# Redesigning a nanobody against a DUF4362 protein

Our target is a DUF4362 domain-containing protein from Bacillaceae.

Target sequence: MIKIKKTSKLLGTVDMHGDIENIDRFKKFINNFDKGQKDSIRVIRYTTEGDPVLRDLEYDGEAIISTFDTRRDKYGKGSINTATCESIEEVETAERTDYLLDDCENIADHTILVIWK

Starting nanobody, numbered sequentially along the chain: QVQLQESGGGLVQAGGSLRLSCAASGHTVSGFNVGWFRQAPGKEREFVGAIRRRSDSTSYADSVKDRFTISRDNAKNTVYLEMNNLKPEDTAVYYCAAARRSLSDRYPPEDFAYWGQGTQVTVSS

Predicted starting complex, target first:
Amino acid sequence: MIKIKKTSKLLGTVDMHGDIENIDRFKKFINNFDKGQKDSIRVIRYTTEGDPVLRDLEYDGEAIISTFDTRRDKYGKGSINTATCESIEEVETAERTDYLLDDCENIADHTILVIWK
Amino acid sequence: QVQLQESGGGLVQAGGSLRLSCAASGHTVSGFNVGWFRQAPGKEREFVGAIRRRSDSTSYADSVKDRFTISRDNAKNTVYLEMNNLKPEDTAVYYCAAARRSLSDRYPPEDFAYWGQGTQVTVSS
């Protein structure tokens, strides 16, 4: 049952040190959030050692549940952090745009994705 | 889901003041970033100012800074635009808009998902 939902999350966005695959899926998630529409996505980012860190975002129309899973990071402590957040902040500079979880409880890392220009 | 209704527009002489209201229904307005935009005939819609969700932090376009003030009354579920020292170039239809996502220091209209129907402000010389 949960495996079916996790399979759909594997069709998410992958950030390979700024080389982002499937950015359109992330943009769709942001658009759904902006419109108050339920959606879920998995964002995979890689450490400098090449280990994946996983962030699952589940928006229910009122709040975002973020599950940040670092258990595959062989050089980190490896943990799962679940947080509830109310919004997403977009911070744009000349060089990049950061998407950050905002207004959160129990969050270890606010960064969803960084898009370099 | 949030619906917005502007009111308080009208005709005013240059140097005068008006207060516009943006009444929200369907959701608590403090949960949204609320922006004011205006559009004069024959011109593109321009940003006037905004108040950030869940805070008193405000931002204004240079053309209205120090003359316009945005505030929020959570008990009335309403955002206000107080306009002072009005000039003929302030003549426009004024819109309030709401966004769920927190925006940095740029307020493109396309990032706002919810819009009011607008209220006319006319400043005579």

All the structures and binding effects we discuss are model predictions, and experiments might show something different.

## Round 1: p.Ser102Arg

We begin in the binder's CDR3. Ser102 makes backbone hydrogen bonds with the target's Ile88 and Glu90, rests against Glu89 and hydrogen-bonds to Asp102.

As a result of p.Ser102Arg, predicted affinity is lost, and we keep the starting design. The variant cannot be placed reliably on the target. Arginine's charge should suit these acidic neighbors, so its bulk is the likelier problem.

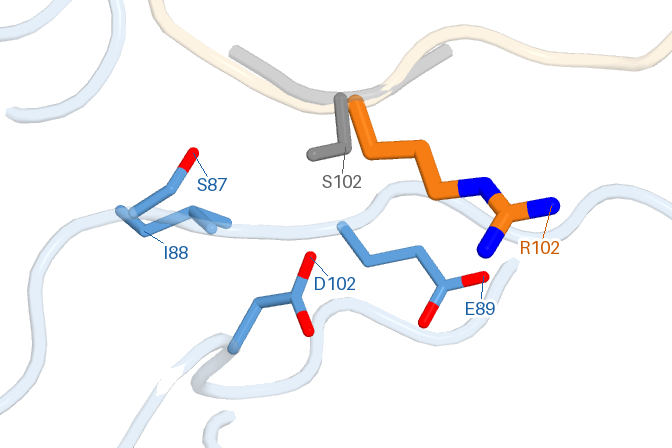
Here is p.Ser102Arg near the target's Ser87, Ile88, Glu89 and Asp102, with the old side chain gray, the new one orange and target residues blue. Only one of the repeated predictions is pictured each time, with dashes for its possible hydrogen bonds; the discussion ignores those that don't recur across predictions.

## Round 2: p.Asp111Lys

Further along CDR3, Asp111 sits near the target's Glu90, one negative charge facing another.

The likely effect of p.Asp111Lys is that binding gets stronger, and this becomes the current lead. Lys111 forms a salt bridge with Glu90, so we have probably traded repulsion for attraction.

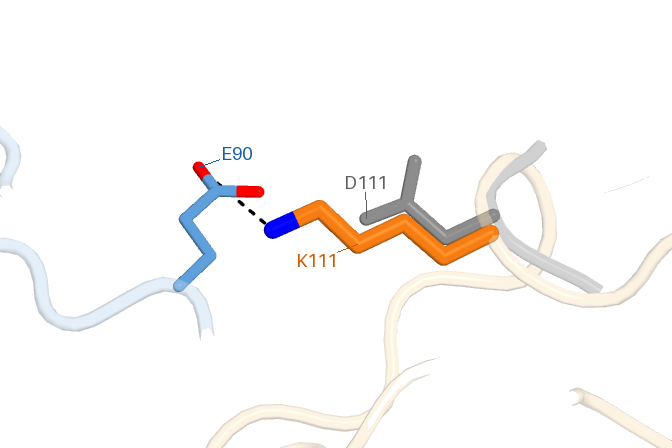
We see p.Asp111Lys beside the target's Glu90.

## Round 3: p.Ser104Thr

Ser104, also in CDR3, hydrogen-bonds to the target's Glu89.

Swapped into the current lead, p.Ser104Thr leaves predicted binding about the same, so we set it aside. Threonine only grazes the target's Glu89, Glu90 and Val91. The serine's hydrogen bond, it seems, contributes little.

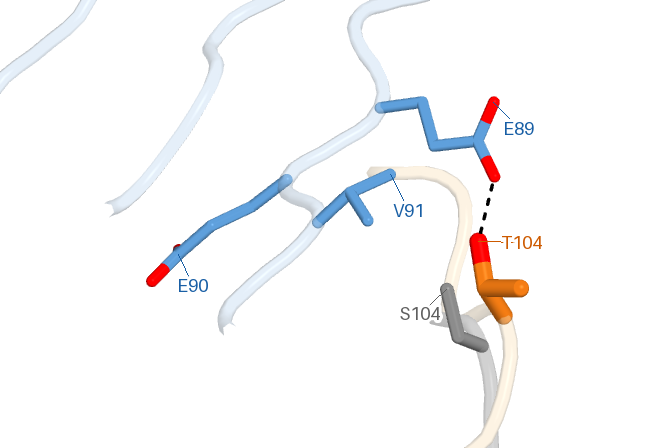
This is p.Ser104Thr with the target's Glu89, Glu90 and Val91.

## Round 4: p.Ala113Arg

Ala113 in CDR3 lies against Asp34 and Lys35, on a target helix.

Engineered into the current lead, p.Ala113Arg loosens modelled binding, and alanine stays. Arg113 hydrogen-bonds to the target's Asn31 instead. Elsewhere, the binder's Arg52 gains a salt bridge to target Asp102, and its Arg53 settles against Glu86 and Ser87. Those gains apparently fail to make up for losing a close fit at the helix.

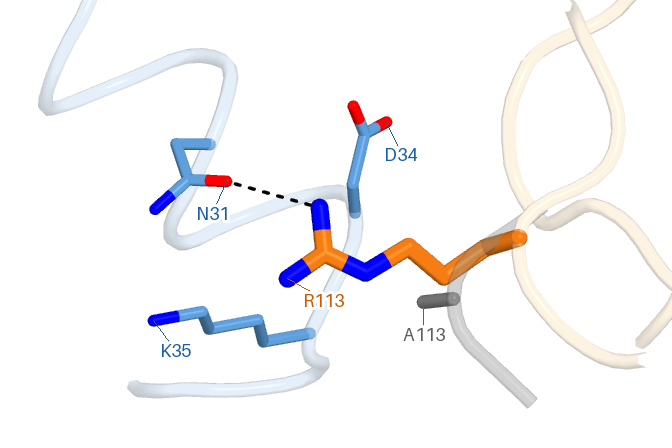
Here p.Ala113Arg appears with the target's Asn31, Asp34 and Lys35.

## Round 5: p.Arg53Phe, p.Arg54Tyr, p.Ser102Ala, p.Lys111Tyr

In CDR2, Arg53 forms salt bridges with the target's Glu86 and Asp103, and Arg54 with Glu86. In CDR3, Ser102 lies along target residues Ser87 to Glu89 and hydrogen-bonds to Asp102, while Lys111 pairs with Glu90.

As a result of these mutations, a great deal of predicted affinity is lost, and we discard them. No dependable binding mode emerges. Removing so much positive charge opposite an acidic surface is a plausible cause, though we cannot single out one mutation.

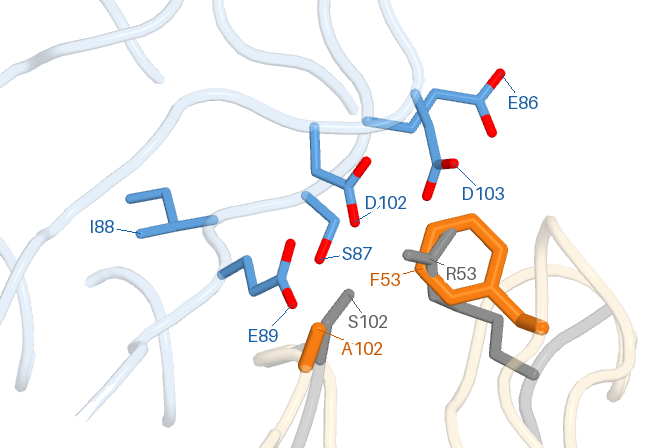
We see p.Ser102Ala and p.Arg53Phe with the target's Glu86 to Glu89, Asp102 and Asp103.

## Round 6: p.Arg54His, p.Arg101Asn, p.Ser104Lys, p.Lys111Thr

Arg101 in CDR3 leans on the target's Ile30, Phe33 and Asp34 and forms salt bridges with Asp34 and Glu90. The binder's Arg54, Ser104 and Lys111 engage Glu86, Glu89 and Glu90, respectively.

The likely effect of this set is that binding gets much weaker, so the current lead stands. The variant's position on the target is uncertain. Presumably a new lysine at 104 cannot replace the well-placed charges removed with it.

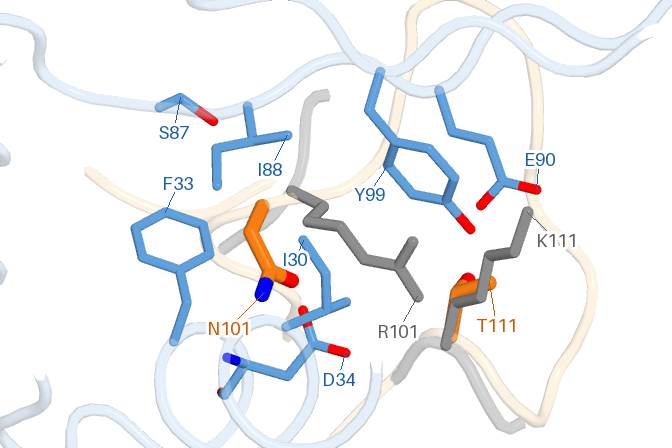
With the variant laid onto the earlier design's pose, p.Arg101Asn and p.Lys111Thr appear among the target's Ile30, Phe33, Asp34, Ser87, Ile88, Glu90 and Tyr99.

## Round 7: p.Arg53Tyr, p.Arg100Asn, p.Arg106Phe, p.Lys111Glu

Arg100 in CDR3 rests on the target's Phe33 and Gly36, with a backbone hydrogen bond to Ser87, while Arg106 just brushes Glu92. The binder's Arg53 pairs with Glu86 and Asp103, and its Lys111 with Glu90.

Swapped into the current lead, these changes severely impair predicted binding, and we keep none. We get no trustworthy arrangement of the complex. Each removes a positive charge, and Glu111 could restore the repulsion with target Glu90, but their effects cannot be separated.

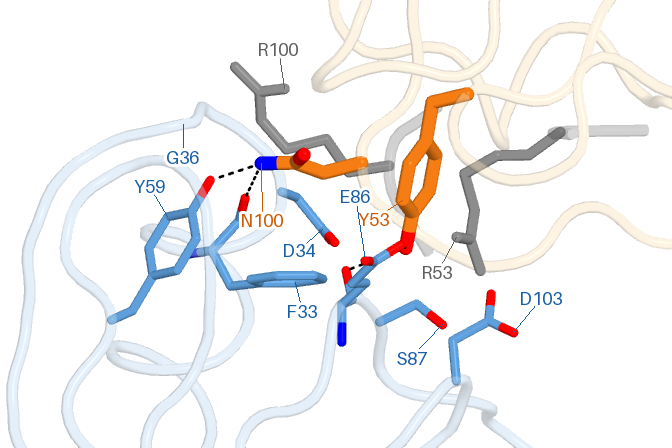
These are p.Arg100Asn and p.Arg53Tyr with the target's Phe33, Asp34, Gly36, Tyr59, Glu86, Ser87 and Asp103.

## Round 8: p.Ser102Thr

We return to the binder's Ser102, which makes backbone hydrogen bonds with the target's Ser87 and Ile88, touches Glu89 and hydrogen-bonds to Asp102.

Engineered into the current lead, p.Ser102Thr tightens predicted binding, and we adopt it. Thr102 keeps the Glu89 and Asp102 contacts and pairs its backbone with Ile88 and Glu90. The binder's Arg52 also gains a salt bridge to Glu89, Arg53 meets Ser87, and Asp105 hydrogen-bonds to the backbone of Glu92.

Why might a methyl group help? Threonine retains the hydroxyl, stays compact and favors an extended backbone, which may steady the loop along the target's strand.

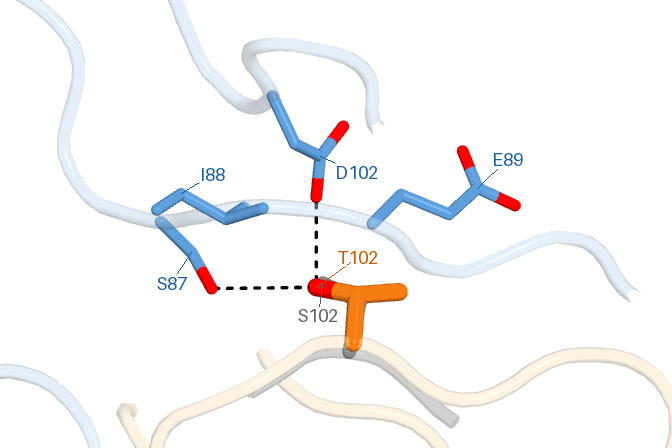
Here is p.Ser102Thr with the target's Ser87, Ile88, Glu89 and Asp102.

## Round 9: p.Arg54Lys

Back in CDR2, Arg54 forms a salt bridge with the target's Glu86.

As a result of p.Arg54Lys, predicted affinity is neither gained nor lost to any real degree, and arginine stays. Lysine reaches both Glu86 and Asp103, while the binder's Asp105 loses its bond to Glu92. Either positive side chain seems to serve here.

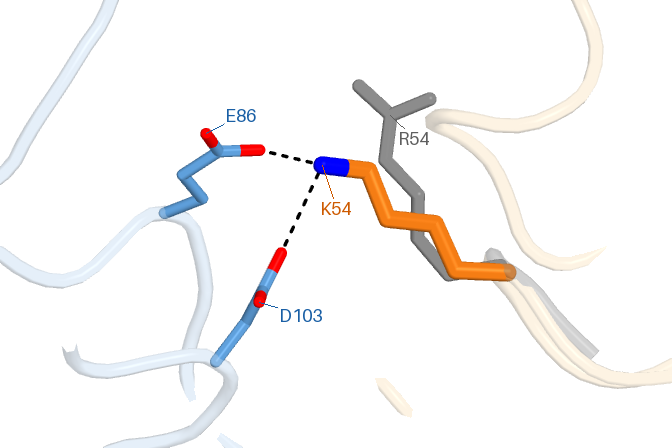
We see p.Arg54Lys with the target's Glu86 and Asp103.

## Round 10: p.Arg53Lys

Next door, Arg53 forms salt bridges with the target's Glu86, Asp102 and Asp103 and lies against Ser87.

The likely effect of p.Arg53Lys is that binding gets far weaker, so we leave it behind. Lysine keeps only the Ser87 contact. The binder's Arg100 trades its packing against Asp34 for a hydrogen bond to that residue's backbone, and Asp105 lets go of Glu92. Arginine's broad guanidinium group can probably span this acidic cluster in a way lysine's amine cannot.

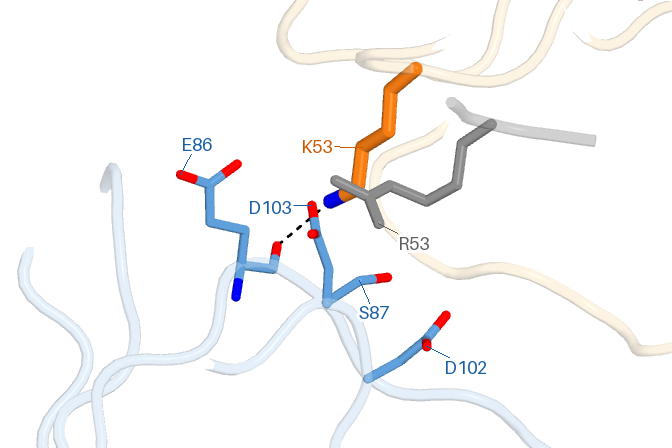
This is p.Arg53Lys with the target's Glu86, Ser87, Asp102 and Asp103.

## Round 11: p.Asn33Thr, p.Ala99Val, p.Ser104Thr, p.Asp105Gly

Neither Asn33 in CDR1 nor Ala99 in CDR3 has a lasting contact with the target. Ser104 hydrogen-bonds to the target's Glu89, and Asp105 to the backbone of Glu92.

Swapped into the current lead, the combination boosts modelled binding, and we carry it all forward. Thr33 still makes no steady contact, but Val99 meets the target's Asp34. Thr104 pairs its backbone with Glu90 and Glu92, while Gly105 only skims Glu92. The binder's Arg101 and Leu103 gain packing against Ile88 and Glu90, respectively, though Arg52 loses Glu89 and Arg100 loses Gly36.

Threonine at 104 made little difference earlier. Perhaps glycine now lets the loop follow the strand while removing a negative charge, but the credit belongs to the set.

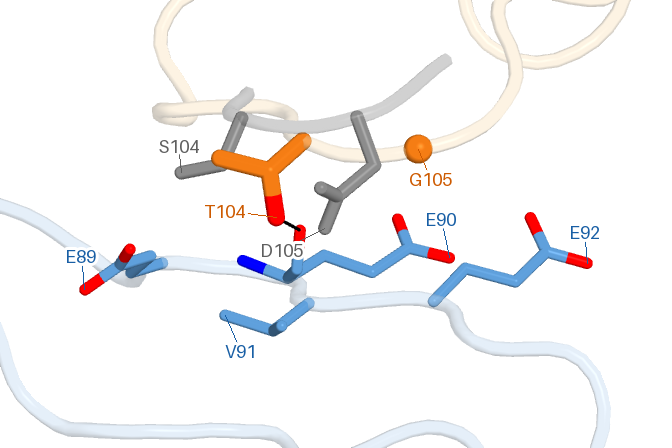
Here are p.Ser104Thr and p.Asp105Gly along the target's Glu89 to Glu92.

## Round 12: p.Val29Leu, p.Arg54Lys, p.Thr104Ser, p.Arg106Leu

Val29 in CDR1 has no steady partner. Arg54 bridges to the target's Glu86 and Asp103, Thr104 pairs with the backbone of Glu90 and Glu92, and Arg106 touches Glu92 near the target's positively charged Lys117.

Engineered into the current lead, these mutations roughly preserve predicted binding, and we do not adopt them. Leu29 finds no partner either, and Lys54 keeps the salt bridges. Ser104 retains the backbone pairing and hydrogen-bonds to Glu89, which the binder's Arg52 also regains. Leu106 touches Glu92 and pairs with its backbone. The pairing at 104 evidently does not require threonine.

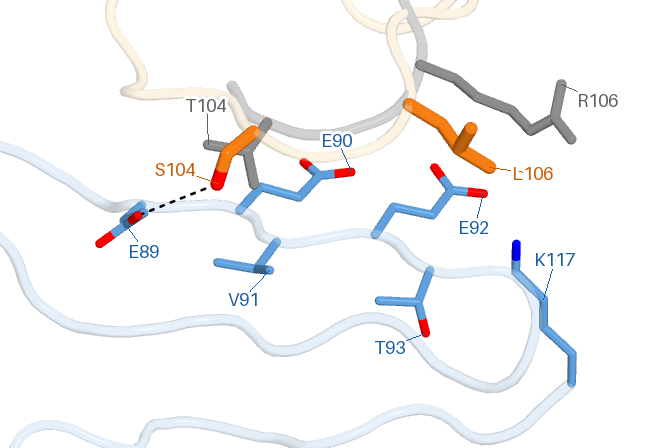
We see p.Thr104Ser and p.Arg106Leu with the target's Glu89 to Thr93 and Lys117.

## Round 13: p.Arg100Asn, p.Arg101Leu, p.Lys111Tyr, p.Ala113Val

Arg100 and Arg101 both lie on the target's Phe33 and Asp34. Arg100 also bonds to Ser87, while Arg101 touches Ile30 and Ile88 and forms salt bridges with Asp34 and Glu90. Lys111 pairs with the target's Glu90 and Glu92, and Ala113 touches Asp34.

As a result of these mutations, predicted affinity falls sharply, and the current lead remains. The variant has no convincing placement. Losing charge and packing together is a likely explanation, although we cannot apportion it.

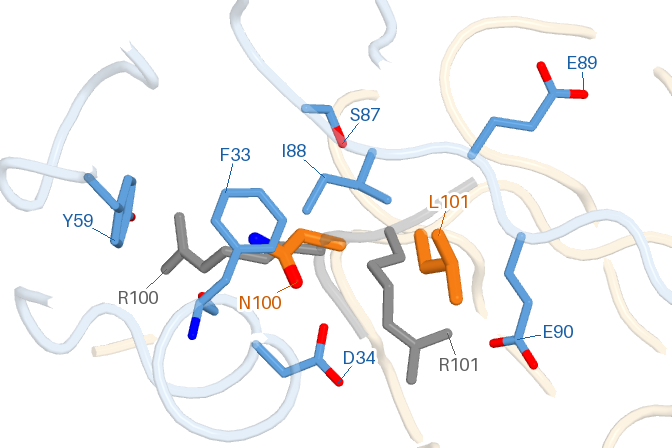
With the variant laid onto the earlier design's pose, p.Arg101Leu and p.Arg100Asn appear near the target's Phe33, Asp34, Tyr59 and Ser87 to Glu90.

## Round 14: p.Val99Tyr

Val99, near the start of CDR3, sits against the target's Asp34.

The likely effect of p.Val99Tyr is that binding gets much weaker, so valine stays. Tyrosine hydrogen-bonds to the target's Glu90, the binder's Arg52 regains Glu89, and Arg106 pairs with the backbone of Glu92. But Arg100 loses its bond to Ser87, and Arg101 its packing against Ile30 and Asp34. The large ring probably displaces these central arginines.

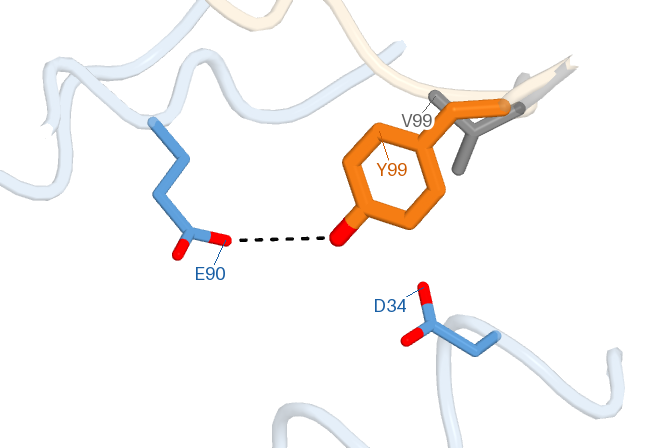
With the old binder laid onto the new pose, p.Val99Tyr appears beside the target's Asp34 and Glu90.

## Round 15: p.Arg106Leu

Arg106 in CDR3 rests on the target's Glu92, close to the like charge of Lys117.

Swapped into the current lead, p.Arg106Leu does not appreciably alter predicted binding, and we keep arginine. Leucine retains the Glu92 contact, adds backbone pairing with it and removes the charge near Lys117. The contacts do not explain why that brings no gain.

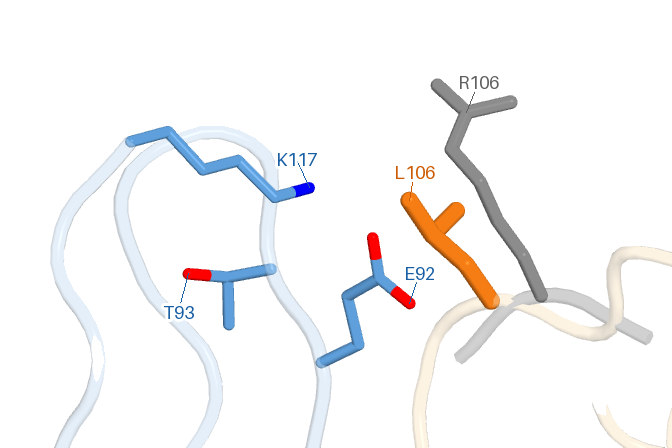
This is p.Arg106Leu with the target's Glu92, Thr93 and Lys117.

## The best design

Our best design comes from round 11 and carries p.Asn33Thr, p.Ala99Val, p.Ser102Thr, p.Ser104Thr, p.Asp105Gly and p.Asp111Lys. It is predicted to bind far better than the start, with a confidently modelled interface.

Final sequence: QVQLQESGGGLVQAGGSLRLSCAASGHTVSGFTVGWFRQAPGKEREFVGAIRRRSDSTSYADSVKDRFTISRDNAKNTVYLEMNNLKPEDTAVYYCAAVRRTLTGRYPPEKFAYWGQGTQVTVSS

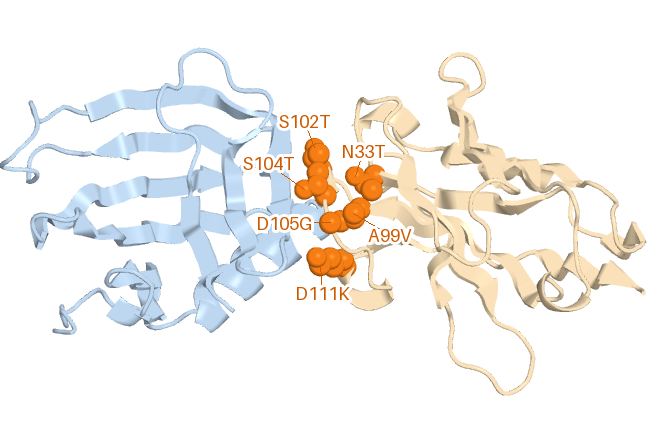
Here is the whole final complex, with the target pale blue, the binder pale orange and side chains that differ from the start as orange spheres.

## What this target wants

The predictions favor well-placed positive charge against this acidic surface. On the binder, that means arginine at 53 for the target's Asp102 and Asp103, arginine or lysine at 54 for Glu86 and Asp103, and lysine at 111 for Glu90 and Glu92. The binder's Arg100 and Arg101 link the target's helix to its strand and appear worth keeping, although they were only changed in combinations.

They also favor a CDR3 that pairs its backbone with the target's Ile88, Glu90 and Glu92, with threonine at binder position 102 and threonine or serine at 104, followed in our best design by glycine. Small side chains at 99 and 113 fit against the target's Asp34, while 106 accepts arginine or leucine.

What they disfavor is bulk at binder positions 99, 102 and 113, an acid at 111, lysine at 53, and stripping away several positive charges at once.